Interviewer: How does a nanobody grip a site where greasy side chains from a helix and a strand lie beside charged ones? The target is an Smr domain-containing protein from Brachyspira, possibly just one domain of it.

The target sequence is: MNLFIDLHRKSAKEARRYFTSLLMMLCILKLLFGDNLSINIEIVFGRGLHSENKRPILKYVILRQAERYKYFGYKYKLNKKTANGSMIITF

The starting nanobody is: QVQLQESGGGLVQAGGSLRLSCTTSGFNFLFSGLSWFRQAPGEEREFVGAIAVLVGITDYADSVKGRFTISRDNAKNTFYLQMNSLKTEDTAVYYCAKSKALWGGYKPEDMEYWGQGTQVTVSS

Computed backbone of the complex, before any changes:
Amino acid sequence: MNLFIDLHRKSAKEARRYFTSLLMMLCILKLLFGDNLSINIEIVFGRGLHSENKRPILKYVILRQAERYKYFGYKYKLNKKTANGSMIITF
Amino acid sequence: QVQLQESGGGLVQAGGSLRLSCTTSGFNFLFSGLSWFRQAPGEEREFVGAIAVLVGITDYADSVKGRFTISRDNAKNTFYLQMNSLKTEDTAVYYCAKSKALWGGYKPEDMEYWGQGTQVTVSS
């Protein structure tokens, strides 16, 4: 199952809350269904290249959350095809 | 085959309430981003609100925030738009749509499937 989320227009607080909730739900579903559930999800947060005063806060907030909970067994990587403006999580 | 079917439109007096339903089939309802749009005569389609079905999180256009509420019934593959405190400027054809994304993207071009629309008319 290939899923897509676009967070680039969200505040960092909204994006973090939604991402964390989704991440926890998918971890629970993967625990319940195991190898019968395969999920790849792309999360778009933008590259943050517009100005030095508009640092890519959203990108780093989401990456920090992904790293914080990675012990639940998912893997993630920045998507070089979007010039690191998104990441892919694999469950 | 994917289907979205709106129902519940009609004529209502200003200050009144109306509930729209969108019954869906042909896709995984739980892993969906679903939206309501509206179109007044001579205008482009306008975002009204969205729900990420799995998480149950909603978002709304500023013009309807506090008056409109989106909910869902996973067992019926149906989501709803409860419209309260209706104004004459809420008069439009209302469409439900399935987004390409689970969450985010509120432009018409971010939608991959559309319902046929239902007319809502608010009289003064």
């Amino acid at each position: 199952m290939n899923l897509f989320i676009d967070l680039h227009r969200k505040s960092a607080k909204e994006a973090r809350r939604y991402f964390t909730s989704l991440l926890m739900m998918l971890c629970i579903l993967k625990l319940l269904f195991g190898d019968n559930l395969s999920i790849n999800i792309e999360i778009v947060f933008g590259r943050g290249l517009h100005s030095e005063n508009k640092r890519p806060i959203l990108k780093y907030v989401i990456l920090r959350q992904a790293e914080r909970y990675k012990y639940f067994g998912y893997k993630y990587k920045l998507n070089k095809k979007t010039a690191n403006g998104s990441m892919i999580i694999t469950f | 085959q994917v289907q979205l079917q709106e129902s519940g439109g009609g004529l209502v007096q200003a200050g009144g309430s109306l509930r729209l339903s969108c019954t869906t089939s042909g896709f995984n309802f739980l892993f969906s981003g679903l939206s309501w749009f509206r179109q007044a005569p001579g205008e482009e389609r306008e975002f009204v609100g969205a729900i990420a079905v799995l998480v149950g999180i909603t978002d709304y256009a500023d013009s309807v925030k506090g008056r409109f509420t989106i909910s869902r019934d996973n067992a019926k593959n149906t989501f709803y738009l409860q419209m309260n405190s209706l104004k004459t400027e809420d008069t439009a054809v209302y469409y439900c749509a399935k987004s390409k994304a689970l969450w985010g993207g509120y432009k018409p071009e971010d939608m991959e499937y559309w319902g046929q629309g239902t007319q809502v008319t608010v009289s003064s």

Designer: It has to cover nonpolar surface without stripping water from charges that then find no partner. All structures and binding outcomes here are computed, not measured. Numbering is sequential along each chain, and each swap is made in the template, the best design so far.

Interviewer: What does L54D do in the binder's CDR2 loop?

Designer: It is predicted to impair binding. L54 has no consistent target contact, and with aspartate the complex cannot be placed reliably. A charge may be unwelcome near this nonpolar surface, but the contacts cannot confirm that.

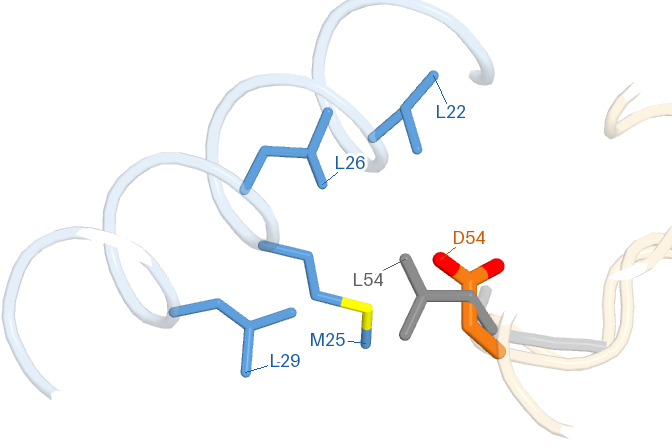
L54D is overlaid on the earlier pose, with the old side chain gray, the new one orange, and target L22, M25, L26 and L29 blue. Only one of the repeated predictions is pictured each time, with dashes for its possible hydrogen bonds; the text follows the consensus of the predictions, so the two can differ.

Interviewer: And Y106E, in CDR3?

Designer: The calculation disfavors it. The tyrosine has no settled partner, and the glutamate variant's position is uncertain, so the cause is unclear.

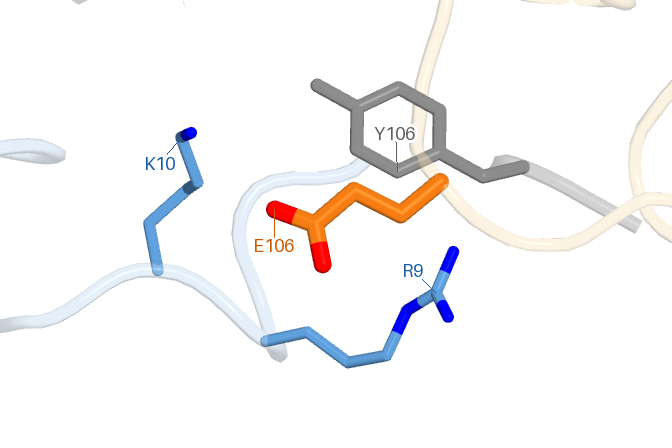
Y106E is shown with target R9 and K10.

Interviewer: What about G104N, in the same loop?

Designer: That is expected to hurt. G104 makes no lasting contact, and asparagine yields no dependable arrangement. The loop may need glycine's backbone freedom. The starting design remains the template.

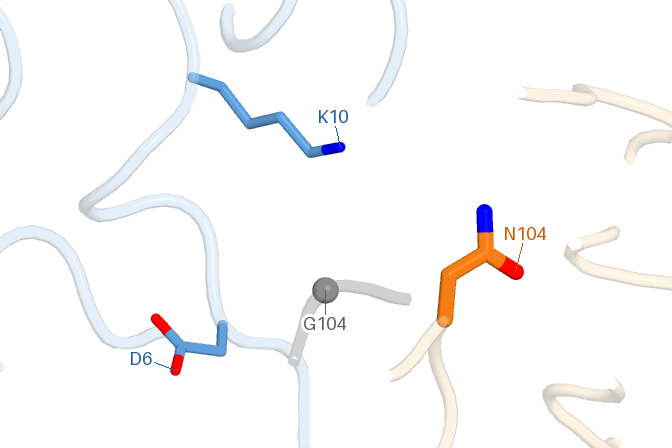
G104N is overlaid on the earlier pose beside target D6 and K10.

Interviewer: How does I57F fare in CDR2?

Designer: It is predicted to bind far better and becomes the template. Isoleucine has no regular partner, whereas phenylalanine lies against R17, Y18 and S21 on the target helix. Binder V55 also gains target S21, and binder L102 gains target I5. The broad ring plausibly helps seat both loops.

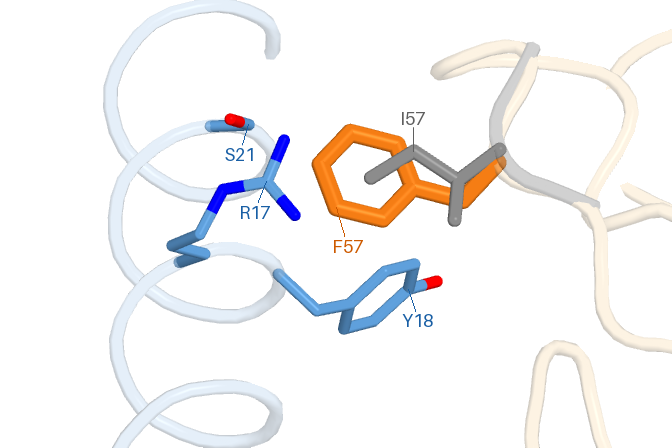
I57F is shown with target R17, Y18 and S21.

Interviewer: What happens with V55L nearby?

Designer: Predicted binding is essentially unchanged, so valine stays. Valine touches target Y18, S21 and L22, while the longer leucine trades Y18 for M25, apparently an even exchange.

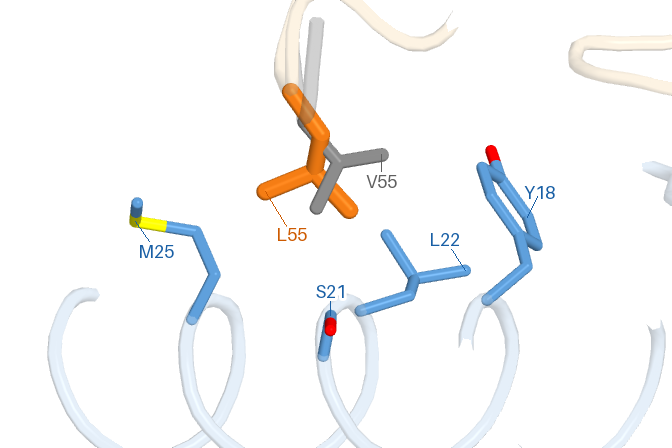
V55L is shown with target Y18, S21, L22 and M25.

Interviewer: And V55H?

Designer: It is strongly disfavored by the calculation. Histidine keeps valine's partners, adds target M25 and hydrogen-bonds to the backbone of target L22. Burying a polar ring may cost more than those contacts repay, which would fit leucine being tolerated.

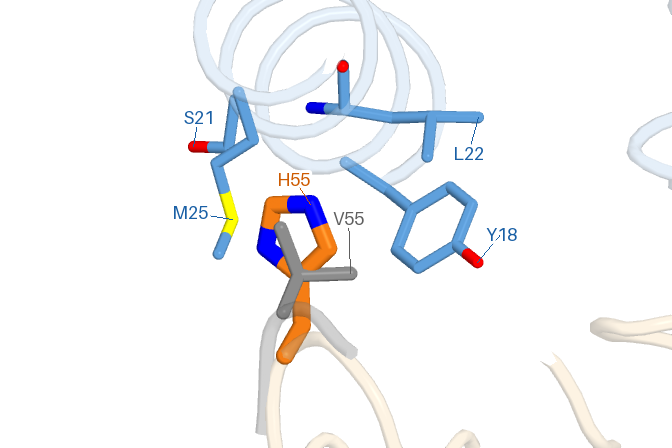
V55H is shown with target Y18, S21, L22 and M25.

Interviewer: A52G removes a methyl group from CDR2. What follows?

Designer: The variant is predicted to bind far worse. Alanine rests against target Y18, and with glycine no reliable binding position emerges. Both the lost contact and a looser backbone could contribute.

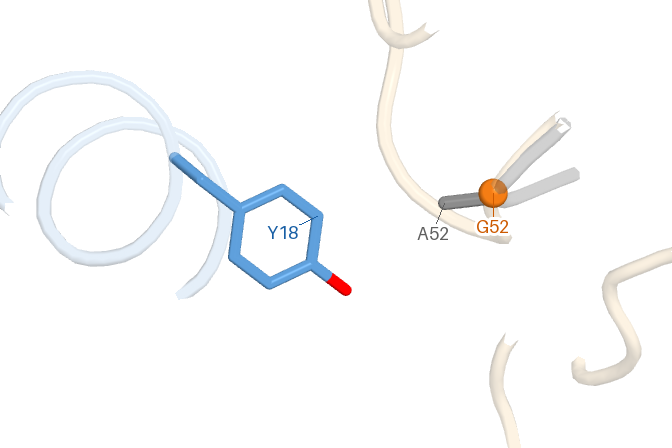
A52G is overlaid on the earlier pose beside target Y18.

Interviewer: What does W103L do in CDR3?

Designer: It is expected to hurt. The backbone hydrogen bond to target D6 and the contact with Y18 survive, but leucine meets target I5 in place of K10. Binder Y106 loses its hydrogen bond to K10, and binder V55 exchanges target S21 for M25. The large indole may organize its surroundings.

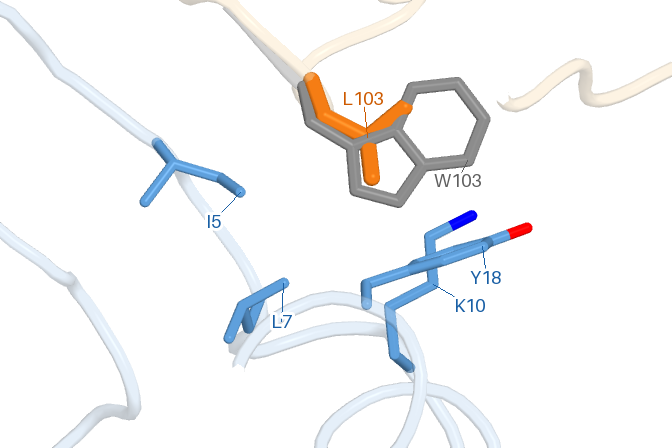
W103L is shown with target I5, L7, K10 and Y18.

Interviewer: How about A101Y, also in CDR3?

Designer: The calculation is indifferent, and alanine stays. Alanine touches F4 on the target strand, and tyrosine extends that to I5 and D6. A wider footprint alone need not improve predicted binding.

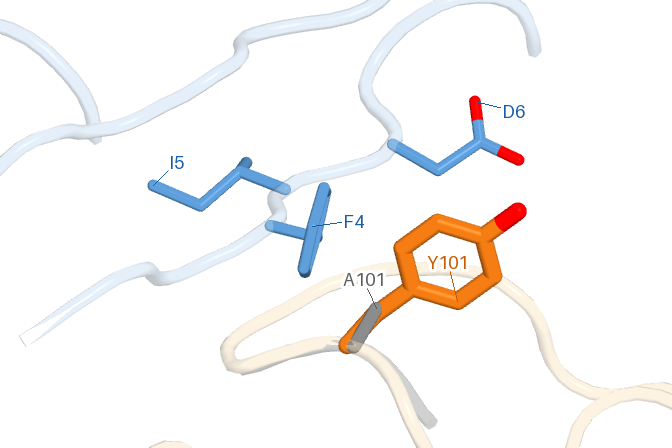
A101Y is shown with target F4, I5 and D6.

Interviewer: And K100S, next door?

Designer: That is predicted to impair binding severely. Either residue only grazes target F4, and binder V55 even gains target M25, so the contacts do not explain it. Lysine might support the shape of CDR3.

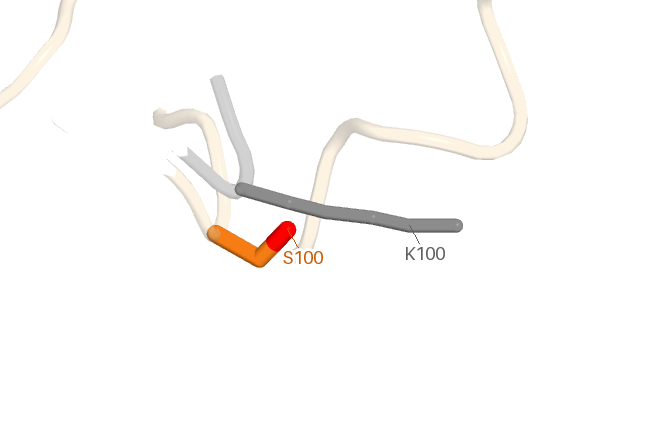
K100S is shown with no target residue near enough to draw.

Interviewer: What does the trial of F31M in CDR1 show?

Designer: It is predicted to bind worse. Phenylalanine nestles against target M1, L3 and L29, while methionine keeps M1 and L3 but reaches L26 instead of L29. A flexible chain may fill this nonpolar patch less well than a rigid ring.

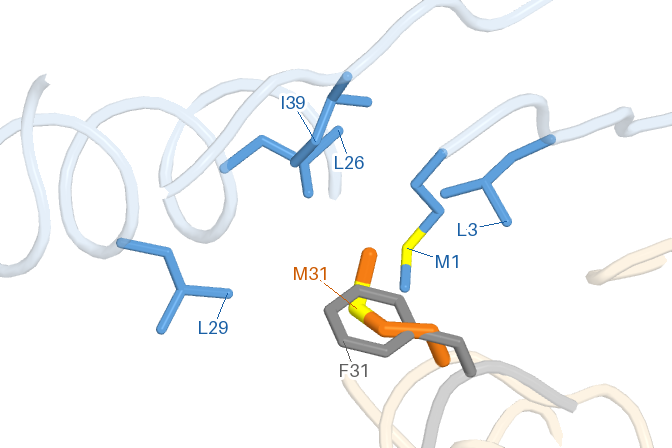
F31M is shown with target M1, L3, L26, L29 and I39.

Interviewer: Back in CDR2, what about F57L?

Designer: It is expected to hurt greatly. The ring's contacts with target R17, Y18 and S21 give way to an uncertain placement. Since isoleucine also fares poorly here, being hydrophobic seems insufficient, and the flat aromatic face probably matters.

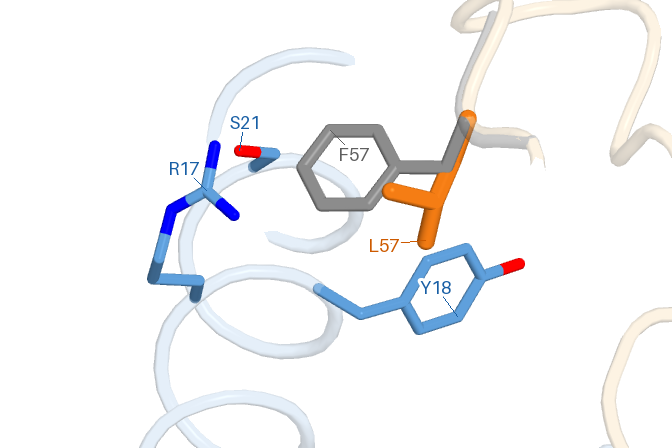
F57L is overlaid on the earlier pose beside target R17, Y18 and S21.

Interviewer: Y106F takes a hydroxyl from CDR3. What is the result?

Designer: The swap is disfavored by the calculation. In this template, tyrosine hydrogen-bonds to target K10. Phenylalanine still touches that lysine but cannot form the bond, the likely reason for the drop, even though binder W103 gains target I5.

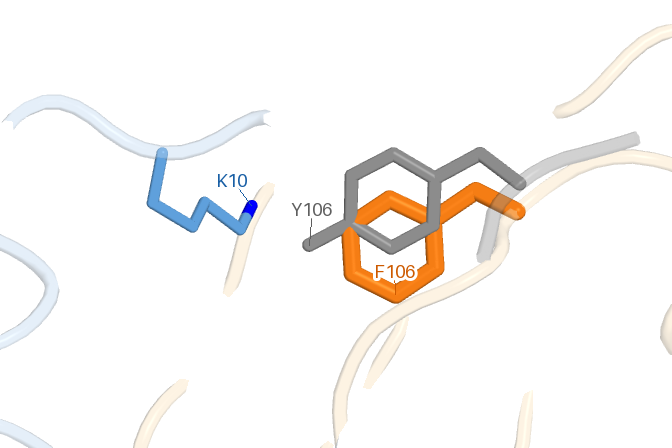
Y106F is shown with target K10.

Interviewer: And Y106N?

Designer: Predicted binding is much worse. The tyrosine that bonds to target K10 is gone, and the complex has no trustworthy arrangement. Asparagine is polar but short, so together with Y106F this suggests that both ring and hydroxyl count.

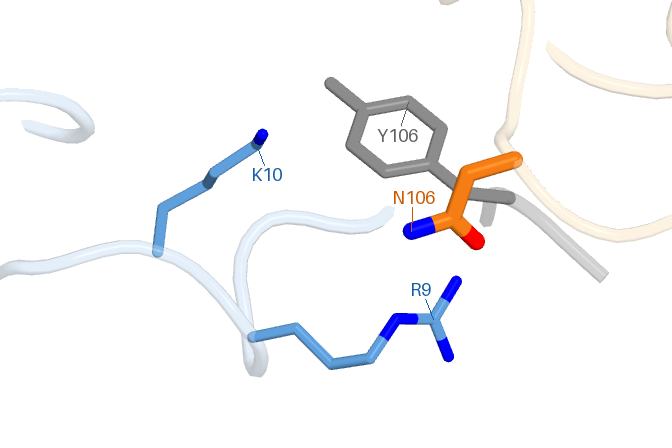
Y106N is shown with target R9 and K10.

Interviewer: What does F31V do in CDR1?

Designer: It is predicted to impair binding sharply. Valine retains target M1 and L3 but loses L29. Binder L54 picks up L29 and binder W103 gains target I5, without making up the difference. Alongside methionine's milder loss, this points to a need for bulk.

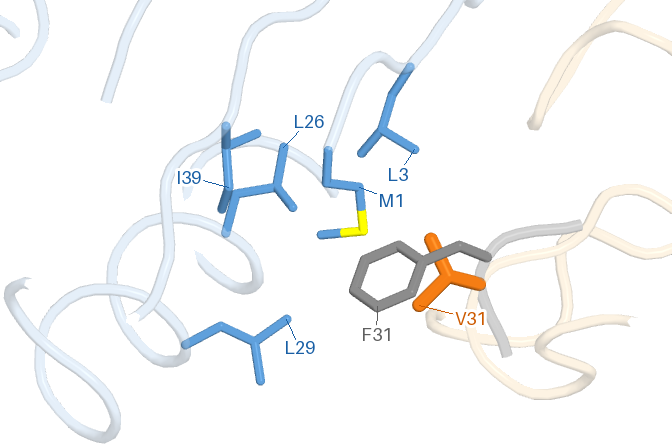
F31V is shown with target M1, L3, L26, L29 and I39.

Interviewer: How does A101L fare in CDR3?

Designer: It is expected to make little difference, so the template stands. Leucine meets target F4 just as alanine does, and binder L102 gains target L22. As with tyrosine, extra size seems tolerated but unrewarded.

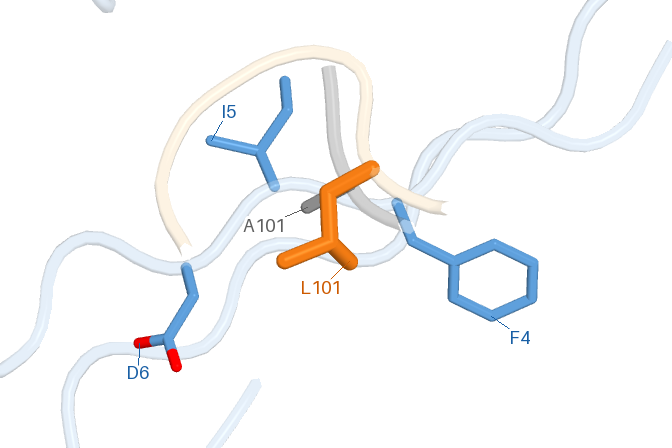
A101L is shown with target F4, I5 and D6.

Interviewer: What about G105R, further along that loop?

Designer: It is predicted to improve binding and joins I57F in the template. Glycine only brushes target D6 and R9. Arginine lies against F4 and D6 and forms a salt bridge with D6, while binder L54 gains target L29. Its long chain probably covers the strand as its tip pairs with the acid.

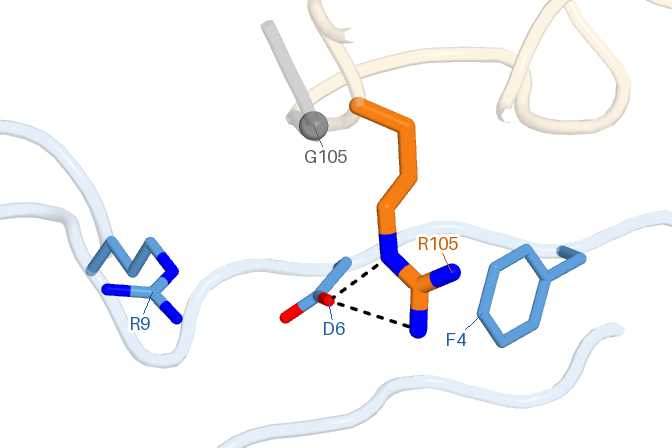
G105R is shown with target F4, D6 and R9.

Interviewer: And L102I, in the same loop?

Designer: Predicted binding holds level, and leucine is kept. Both isomers touch target L3 and I5 and make a backbone hydrogen bond with F4. Moving the side chain's branch apparently leaves that pairing undisturbed.

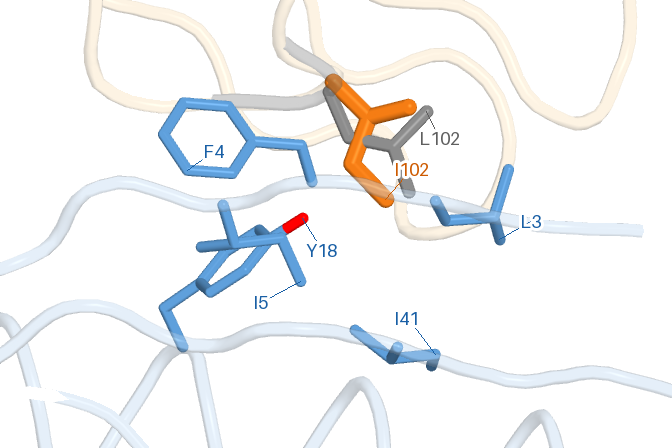
L102I is shown with target L3, F4, I5, Y18 and I41.

Interviewer: What does A52D do in CDR2?

Designer: It is favored by the calculation and carried forward. Aspartate preserves alanine's contact with target Y18 and adds a hydrogen bond to it. That bond plausibly outweighs binder L54 losing target L29 and binder L102 losing target L3. Given glycine's result, engaging Y18 looks valuable here.

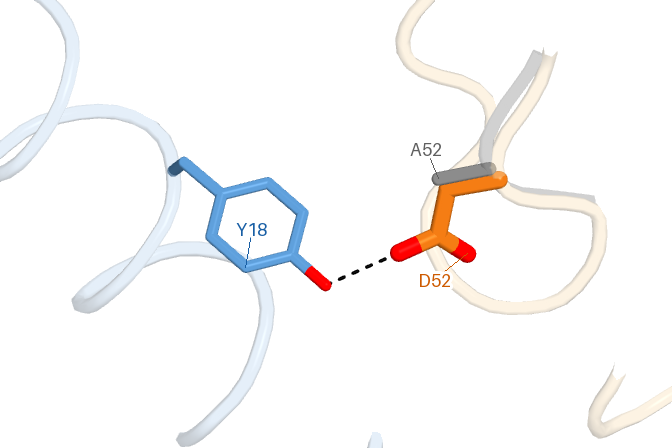
A52D is shown with target Y18.

Interviewer: Which design comes out best overall?

Designer: The one carrying I57F, G105R and A52D. It is predicted to bind far better than the start, with a confidently modelled interface.

Its sequence is: QVQLQESGGGLVQAGGSLRLSCTTSGFNFLFSGLSWFRQAPGEEREFVGAIDVLVGFTDYADSVKGRFTISRDNAKNTFYLQMNSLKTEDTAVYYCAKSKALWGRYKPEDMEYWGQGTQVTVSS

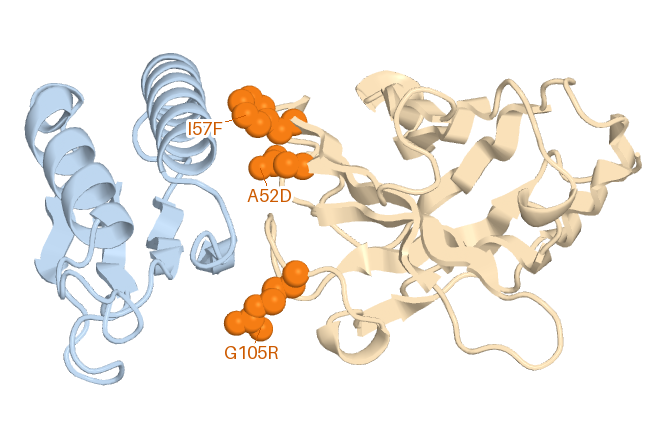
The whole final complex is shown with the target pale blue, the binder pale orange, and the side chains from A52D, I57F and G105R as orange spheres.

Interviewer: So what does this target want from a binder?

Designer: Along the target helix, the predictions favor an aromatic ring at binder position 57, an aliphatic side chain at 55, and aspartate at 52 to hydrogen-bond with target Y18. Binder L54 covers target M25 and L26, and the bulky ring of binder F31 suits the patch of target M1, L3, L29 and I39.

Along the strand, binder residues 102 and 103 pair their backbones with target F4 and D6. Leucine or isoleucine serves at 102, tryptophan is preferred at 103, and 101 accepts several sizes. The target's charges have specific partners in the model: D6 takes binder R105, while K10 takes a hydrogen bond with binder Y106 and a salt bridge with binder D59.

The predictions argue against replacing the binder's aromatics at 31, 57, 103 and 106 with smaller residues, or putting aspartate at 54 or histidine at 55 beside the greasy part of the helix. They also disfavor glycine at 52, and they favor keeping K100 and G104, although direct contacts do not show why.